The target is large ribosomal subunit protein bL21 from a Peregrinibacteria bacterium.

Target sequence: MIEFAGLKFKEFIMYAIIEDGAHQYKIEKGEILCLESKDIEEGKKFEIKQVLLVMDDKKTEIGAPFVSYTVELKVLRHFRGDKLRIFKKKAKKRYERVQGHRQNYTEVEVLSIKASK

Starting antibody Fv, with heavy (H:) and light (L:) chains each numbered sequentially and target residues left unprefixed: VH: EVQLQESGPSLVKPSQTLSLTCSVTGDSVTFKAWSWIRKFPGNKLEYMGYILLAGGAYYHPSLKSRISITRDTSKNQYYLQLNSVTTEDTATYYCASYNLRVWGAGTTVTVSS VL: DIVLTQSPATLSVTPGDSVSLSCRASQSVEDQLHWYQQKSHESPRLLIKYTSERASGIPSRFSGSGSGTDFTLSINSVETEDFGMYFCQQSYDQPRTFGGGTKLEIK

Predicted structure:
């Protein structure tokens, strides 16, 4: 972002907030994000319609719970993450039995954010 | 403000390895994707490859056998390594964001005896 | 590889003229065609993304149009700072590729 004469010099970029599984993501066209695993071939496109919010330079549309928008995504790569530490247990005896668990993820590129109808 | 700056040698001998560094300021090198581009004499641009959020990389097929793109999150840098260079690798090398919105200043590398 | 062919290779104009630069793809790239400007001794600058979306800070005299295989960058009333190289680039398929460029120069 470039500032000029004490003013921020920026072009407002349309963005959306999507819901996928238990997570919410703020996205813009052209961004890459990391989602929980998708059973979709690398290079293929897919859509998400669980769009909670869309904002542009004129207005913000907020869903109840979803706005009528569709986000198109392209699968770039599938991978497995590092093992996660899982705490089991109860009460004051929650000692830690650390168990490894690797999550599967899918990297995707946002291709479009478009109104549905 | 995101800024990118290339550093490395300006002269490399044939058959050696070209190693370049891109220093990133104003953003983290992790959780985003980053690219290497080169411009040959004669104004031909080549998209060499990129590194993705989790550290996986894509490489141009013509370079796949001799290119490596890596990163170091502790230094907020990412790297280009190009093995077995020839005079045809003489170019200006740029680091850039994945979507090419932000470019480094470029560094000219000459491959010569 | 998707080949992008830019024409003309060189375009000589007087400031104030309006011009159009062509980029033709060897196969459809849908709307995933982007335009860059590179002035002497500078790095490339993104002008237009996704065929027609102006990047941040780009003057309104620049516009893009087209789809599929045929794309146009238009400059309405060329200014002296607009002279330099212009490249198109596709992000539809791997490897990502650039056109050969159009040099915009003063007549």
């Amino acid at each position: 972002m470039i500032e000029f004469a004490g003013l921020k010099f920026k072009e407002f970029i349309m963005y959306a907030i999507i819901e996928d599984g238990a997570h919410q993501y703020k996205i813009e066209k052209g961004e890459i994000l990391c989602l929980e695993s998708k059973d979709i071939e690398e290079g293929k496109k897919f859509e998400i319609k669980q769009v909670l919010l869309v904002m542009d330079d004129k207005k913000t549309e907020i869903g109840a719970p979803f706005v009528s928008y569709t986000v198109e995504l392209k699968v770039l790569r599938h991978f497995r993450g590092d093992k996660l530490r899982i705490f089991k247990k109860k009460a004051k005896k929650r000692y830690e039995r650390v168990q490894g668990h690797r999550q599967n993820y899918t990297e995707v590129e946002v291709l479009s954010i478009k109104a549905s109808k | 403000e995101v800024q990118l700056q290339e550093s490395g040698p300006s002269l490399v001998k044939p058959s050696q390895t070209l190693s370049l560094t891109c220093s990133v300021t104003g953003d983290s090198v992790t959780f985003k994707a980053w690219s290497w581009i080169r411009k040959f004499p004669g104004n031909k641009l080549e998209y060499m490859g990129y590194i993705l959020l989790a550290g996986g990389a894509y490489y141009h097929p013509s370079l796949k056998s001799r290119i490596s793109i890596t990163r170091d999150t502790s230094k907020n840098q990412y790297y280009l390594q190009l093995n077995s260079v020839t005079t045809e690798d003489t170019a200006t090398y740029y680091c850039a964001s994945y979507n090419l919105r932000v470019w480094g200043a470029g560094t000219t590398v000459t491959v010569s005896s | 590889d998707i080949v992008l062919t830019q024409s003309p290779a060189t375009l000589s104009v007087t400031p104030g003229d309006s011009v159009s630069l062509s980029c033709r793809a060897s196969q459809s790239v849908e709307d995933q065609l982007h335009w860059y400007q590179q002035k002497s001794h500078e790095s490339p600058r993104l002008l237009i993304k996704y065929t027609s979306e102006r990047a941040s800070g780009i003057p309104s005299r620049f516009s893009g149009s087209g789809s599929g295989t045929d794309f146009t960058l238009s400059i309405n009333s060329v200014e002296t700072e607009d002279f330099g190289m212009y490249f198109c680039q596709q992000s539809y398929d791997q490897p990502r590729t650039f056109g050969g460029g159009t040099k915009l120069e003063i007549k």

All structures and binding effects here are model predictions, and experiments might show something different.

## Trial 1: L:A55M

When introduced into the starting binder, L:A55M had no appreciable effect on predicted binding. The mutation put a longer, flexible hydrophobic side chain into CDR-L2. The model could not place the antibody reliably on the target with either residue, so there were no dependable contacts to compare. The starting design remained the parent.

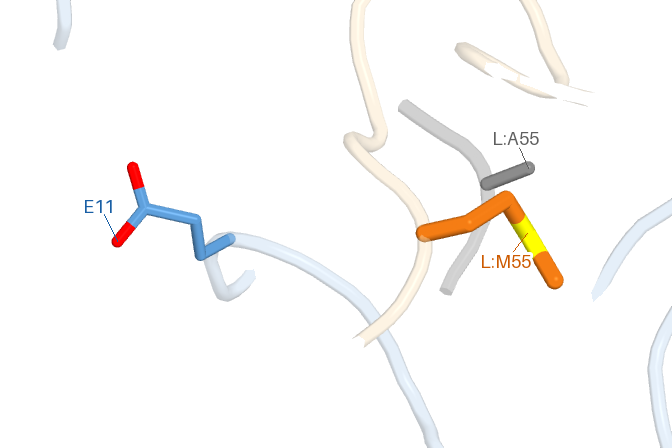
L:A55M near target E11, with the old side chain in gray, the new one in orange and target residues in blue. In every panel, a dashed line is a polar contact in that particular model; only those that persist from model to model count as bonds in the text.

## Trial 2: L:Q32Y and L:Y92Q

According to the model, L:Q32Y together with L:Y92Q likely diminished binding. The pair effectively moved an aromatic ring from CDR-L3 to CDR-L1 and an amide the other way. The binding mode was uncertain before and after, so the loss could not be traced to a contact or to either mutation. Both were dropped.

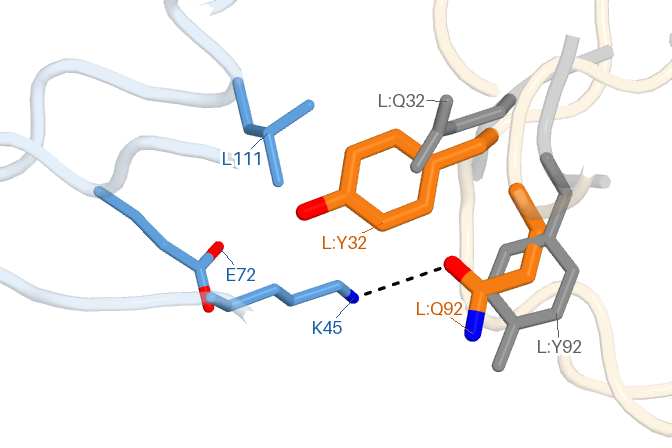
L:Q32Y and L:Y92Q, with target K45, E72 and L111.

## Trial 3: L:Q32D and L:S56A

Once L:Q32D and L:S56A were made, the predicted interaction with the target was undermined. One added a negative charge to CDR-L1, and the other removed a hydroxyl from CDR-L2. The antibody still had no settled position, leaving the decline without a structural explanation. Both unfavorable pairs so far had replaced L:Q32, but never alone, so its importance remained open. The parent was unchanged.

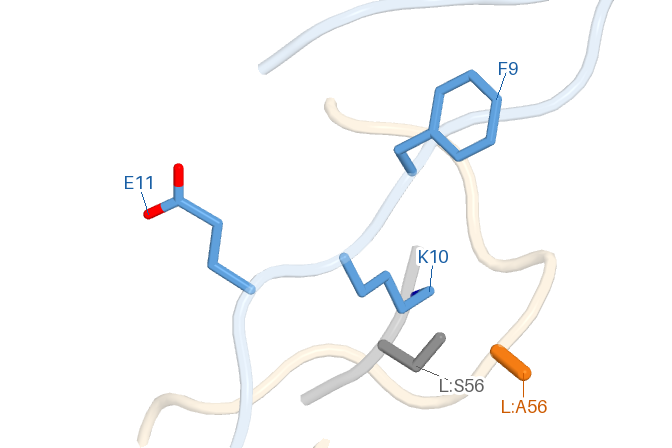
L:S56A, with target F9, K10 and E11.

## Trial 4: H:A54Y and L:S91P

Introducing H:A54Y and L:S91P left predicted binding about where it was. These were substantial chemical changes, a large aromatic side chain in CDR-H2 and a backbone-constraining proline in CDR-L3, yet the complex remained poorly defined. Neither was kept.

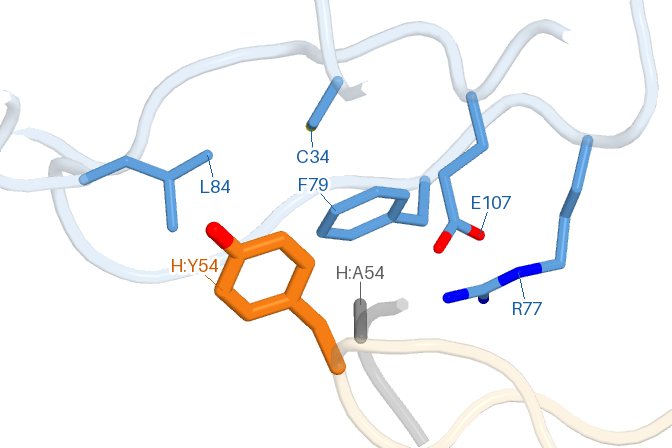
H:A54Y, with target C34, R77, F79, L84 and E107.

## Trial 5: H:K32R and H:L53P

By the model's account, H:K32R with H:L53P likely enhanced binding, and by a large margin. For the first time, the antibody settled into a well-defined position. In CDR-H1, H:R32 formed salt bridges with E28, in a target loop, and E31, on a strand, and also lay against the side chain of E31. In CDR-H2, H:P53 only grazed I32.

Lysine carries the same charge as arginine, but the broad guanidinium group can donate hydrogen bonds in several directions, which plausibly suited these neighboring carboxylates. Proline may have contributed by restricting the shape of its loop. Because the mutations arrived together, neither could be given the credit alone. The double mutant became the parent.

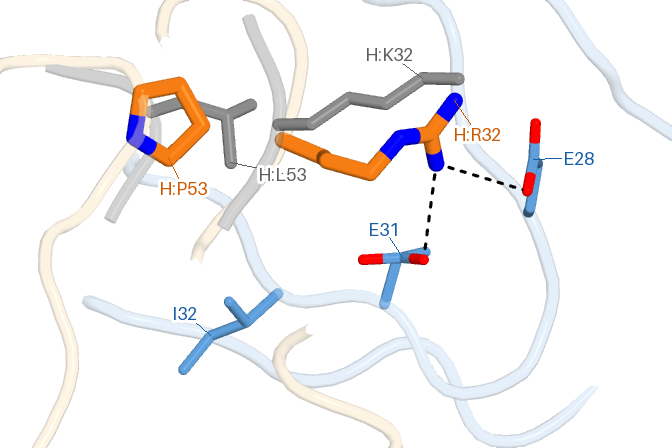
H:L53P and H:K32R, with target E28, E31 and I32 and the old binder superposed on the new pose.

## Trial 6: H:Y50L and L:S91Y

With H:Y50L and L:S91Y in place, the modelled interaction was severely undermined. In the parent, H:Y50 of CDR-H2 rested against I32 and E107 and hydrogen-bonded to E107, while L:S91 of CDR-L3 just reached E109. The mutant no longer had a reliable binding mode.

Tyrosine suits a strand surface where a hydrophobic residue lies near an acid, since it offers a ring to one and a hydroxyl to the other. Leucine could not supply that hydrogen bond, and the much larger L:Y91 may have crowded the interface. Either or both could have caused the loss, and the pair was discarded.

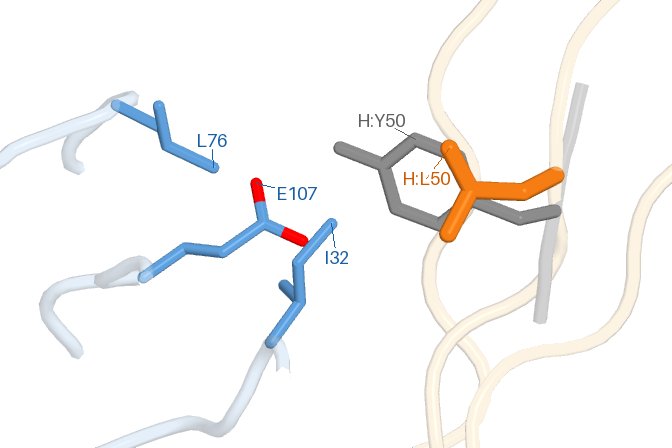
H:Y50L, with target I32, L76 and E107.

## Trial 7: H:P53Y

Placed in this binder, H:P53Y made little difference to predicted binding. The proline's slight contact with I32 gave way to a hydrogen bond from the tyrosine to the backbone of C34. That such different residues performed alike suggested a tolerant position, and hinted that proline's rigidity was not essential to the gain in trial 5. The parent kept H:P53.

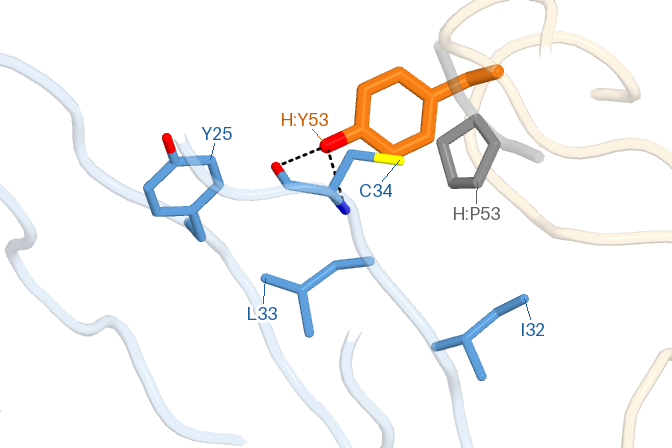
H:P53Y, with target Y25, I32, L33 and C34.

## Trial 8: H:Y98R

The model indicated that H:Y98R likely diminished binding sharply. H:Y98, in CDR-H3, had leaned on I32 and hydrogen-bonded to E109, much as H:Y50 did with I32 and E107. With arginine there, the antibody could no longer be placed with confidence.

A positive charge near a glutamate might look attractive, but arginine is a poor substitute for an aromatic ring against isoleucine. The position probably needed the shape and nonpolar face of tyrosine as well as its hydrogen bond. H:Y98 stayed.

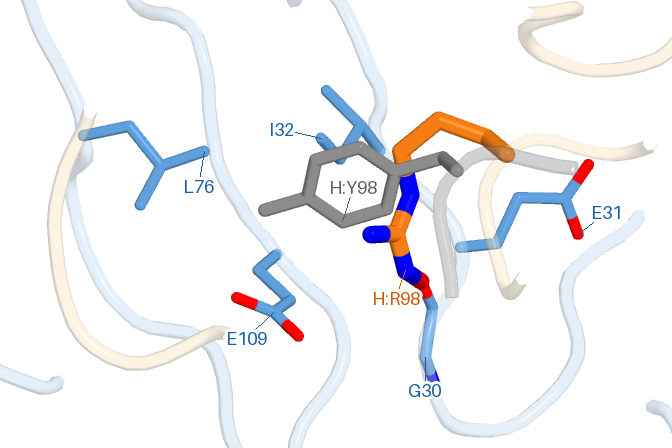
H:Y98R, with target G30, E31, I32, L76 and E109.

## Trial 9: H:G56V

Once H:G56V was made, the predicted interaction was strengthened. The glycine in CDR-H2 had made no consistent contact with the target, whereas valine sat against the ring of F79. The likely benefit came from giving the loop a small side chain that could reach this aromatic residue and cover some of its surface. The mutation was carried forward into the new parent.

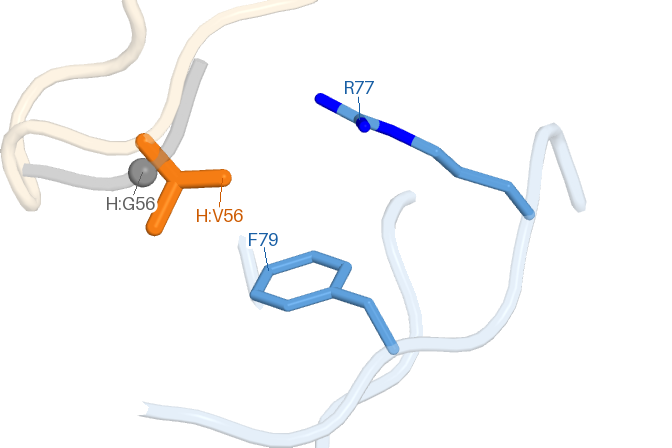
H:G56V, with target R77 and F79.

## Trial 10: L:E30Q

When introduced into this parent, L:E30Q impaired predicted binding. L:E30, in CDR-L1, had formed a salt bridge with K45, and the glutamine barely reached that lysine. Since the two side chains are nearly the same size and shape, the result pointed to the negative charge as the useful feature. The glutamate was retained.

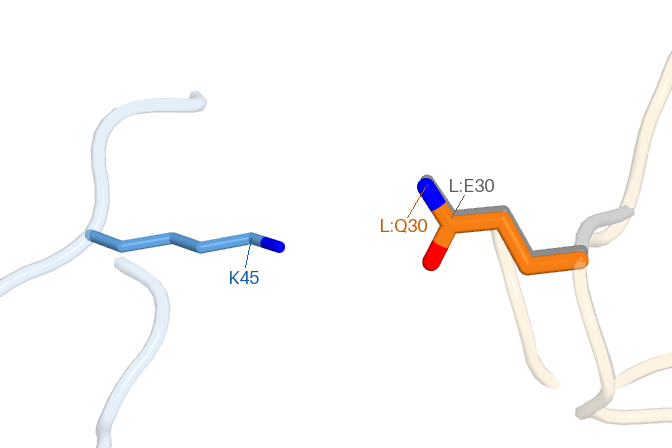
L:E30Q, with target K45 and the old binder superposed on the new pose.

## Trial 11: L:Q94L

Judging from the model, L:Q94L likely had no real effect on binding. The glutamine in CDR-L3 had only brushed L76 and E107, and the leucine lay against R77 instead. Elsewhere, the framework residue L:P59 gained contact with F4, but the backbone hydrogen bond between H:A57 and R77 disappeared. The gains and the loss may have cancelled, and the mutation was not adopted.

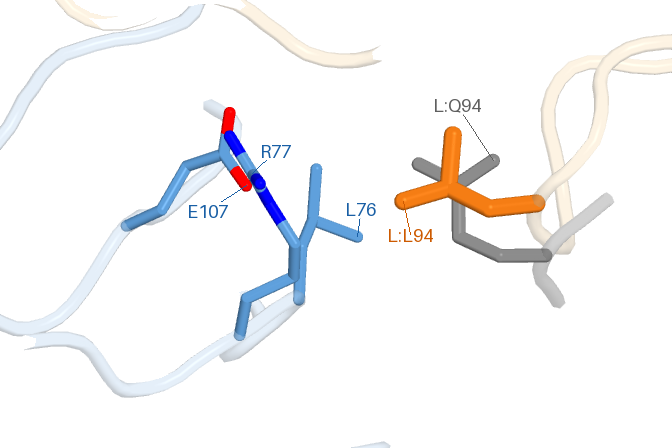
L:Q94L, with target L76, R77 and E107.

## Trial 12: H:L52W

After H:L52W was made, the computed interaction was weaker. The leucine in CDR-H2 had been nestled among I32, C34, F79 and E107, reaching across neighboring target strands. Tryptophan kept I32 and C34 and added L33, but lost F79 and E107. The indole was probably too bulky for the space and so lay along just one strand. The parent stood.

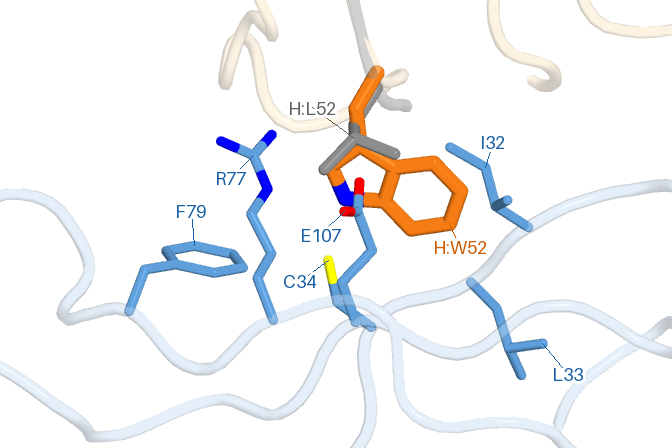
H:L52W, with target I32, L33, C34, R77, F79 and E107.

## Trial 13: H:L52N

In the same parent, H:L52N greatly improved predicted binding. Asparagine kept the contact with C34 and gave up those with I32 and F79, and where leucine had merely rested against E107, the amide formed a hydrogen bond. Its neighbors took over the nonpolar contacts: H:P53 now sat firmly against I32, and H:A54 against C34 and F79.

Leucine had probably been covering a carboxylate without offering it a polar partner. The more compact asparagine supplied one and seemingly let the loop fit more closely. Read alongside the tryptophan result, this suggested that a small hydrogen-bonding residue suited the position better than hydrophobic bulk. This design became the parent.

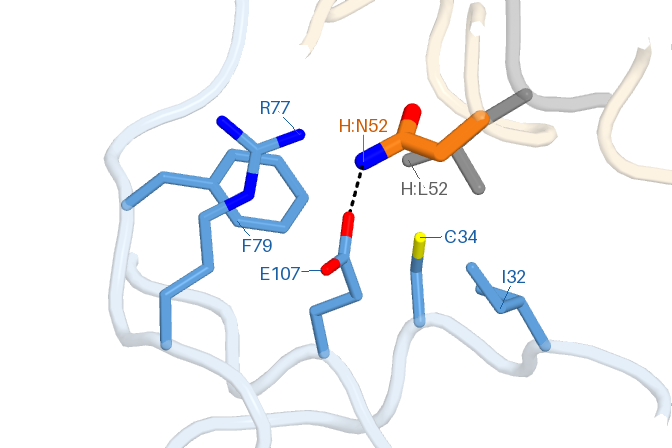
H:L52N, with target I32, C34, R77, F79 and E107.

## Trial 14: H:Y58D

As modelled, H:Y58D likely left binding much the same. The tyrosine in CDR-H2 had made only glancing contact with R77, while aspartate lay against it and formed a salt bridge. The contacts did not explain the lack of a gain, although an ion pair can return little more than it costs to strip water from its charges. H:Y58 was kept.

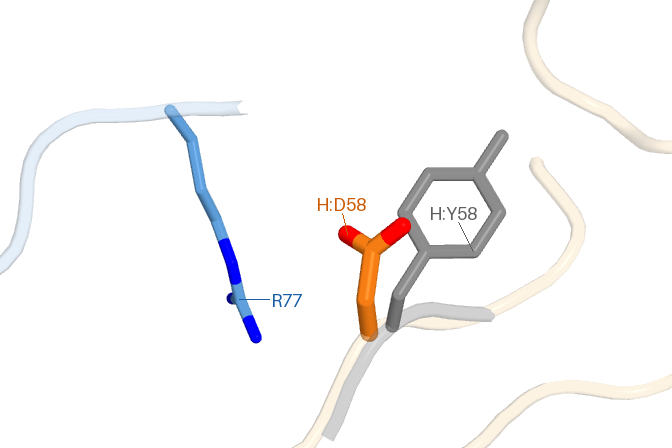
H:Y58D, with target R77.

## Trial 15: H:V56S and H:Y58F

Once H:V56S and H:Y58F were made, the predicted interaction was preserved at about the parent's level. Serine maintained the contact with F79 and added hydrogen bonds to R77, including one involving backbone. Phenylalanine skimmed R77 as tyrosine had. Nearby, H:N52 gained contact with F79 and H:A54 with Y105, while H:P53 shifted from I32 to C34 and H:R32 lost its close fit against E31.

This looked like an even exchange. It also suggested that H:56 needed a small side chain reaching F79, though not necessarily a hydrophobic one. Neither mutation was carried forward.

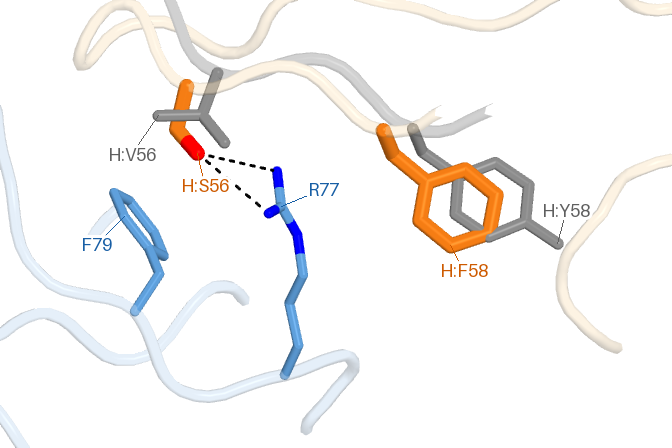
H:V56S and H:Y58F, with target R77 and F79.

## Trial 16: H:Y58D and L:R96D

Introduced together, H:Y58D and L:R96D impaired predicted binding. L:R96, in CDR-L3, had formed a salt bridge with E109, whereas the aspartate made no lasting contact. H:D58 lay closer against R77 than the tyrosine had, this time without a salt bridge. The snug contacts of H:R32 with E31 and H:P53 with I32 were also lost.

Since H:Y58D alone had been neutral in this parent, L:R96D was the probable cause. It removed an ion pair and put a negative charge near an acidic part of the target. The pair was rejected.

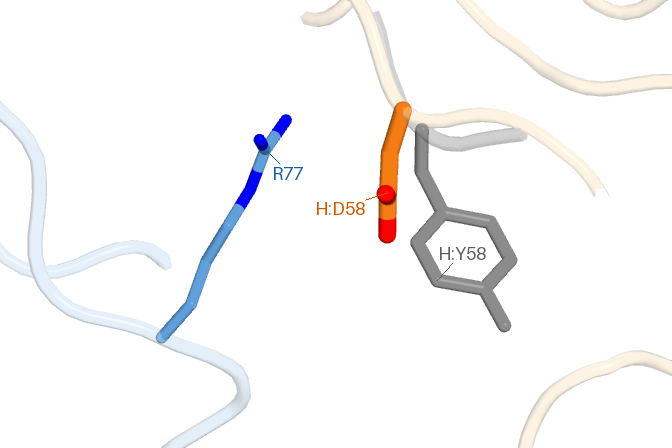
H:Y58D, with target R77.

## Trial 17: L:Y92H

From what the model showed, L:Y92H likely had no effect on binding. Tyrosine and histidine at this CDR-L3 position both made the same backbone hydrogen bond with K74. A contact made through the main chain can survive a change of side chain, which probably explained the tolerance. The parent was retained.

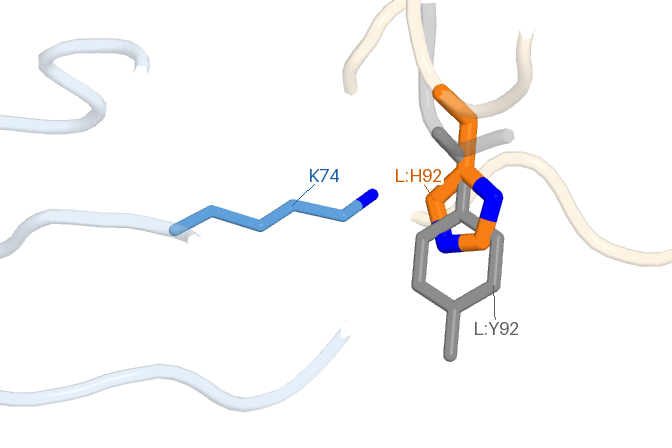
L:Y92H, with target K74.

## The final design

The best design was the one from trial 13, carrying H:K32R, H:L52N, H:L53P and H:G56V. It had a confidently modelled interface and far better predicted binding than the start.

Final sequence: VH: EVQLQESGPSLVKPSQTLSLTCSVTGDSVTFRAWSWIRKFPGNKLEYMGYINPAGVAYYHPSLKSRISITRDTSKNQYYLQLNSVTTEDTATYYCASYNLRVWGAGTTVTVSS VL: DIVLTQSPATLSVTPGDSVSLSCRASQSVEDQLHWYQQKSHESPRLLIKYTSERASGIPSRFSGSGSGTDFTLSINSVETEDFGMYFCQQSYDQPRTFGGGTKLEIK

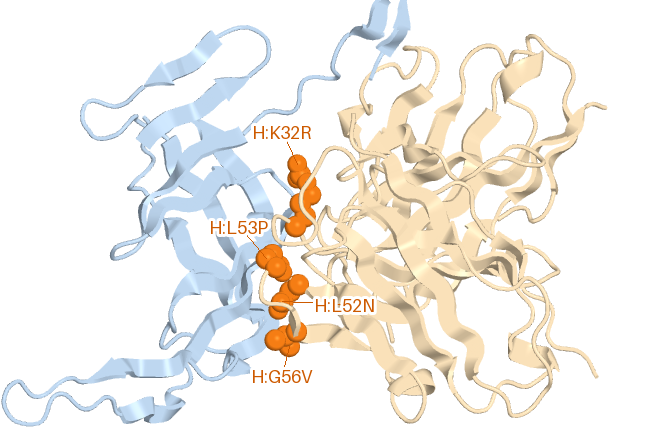
The whole final complex, with the target in pale blue, the binder in pale orange and side chains that differ from the start as orange spheres.

## What this target wants from a binder

The predictions favor a binder that covers the strand residues I32, C34 and F79 while giving polar partners to the adjacent E107 and E109. Tyrosines at H:50 and H:98 did both jobs, with H:A33 also covering I32. In CDR-H2, the preference was for a compact hydrogen-bonding residue at H:52, next to E107, and a small side chain at H:56 to meet F79. H:P53 and H:A54 completed the nonpolar contact, and the H:A57 backbone held R77.

Around this center, the predictions favor complementary charges: arginine at H:32 for E28 and E31, arginine at L:96 for E109, and glutamate at L:30 for K45. The final model also paired H:R101 with E11, L:E53 with K29 and H:N99 with E31, although those positions were never varied. H:53, H:58, L:92 and L:94 tolerated the substitutions made there singly, without benefit.

The changes to avoid, by these predictions, are bulk at H:52, arginine in place of H:Y98, loss of the charge at L:30, charge reversal at L:96, and the combination of H:Y50L with L:S91Y.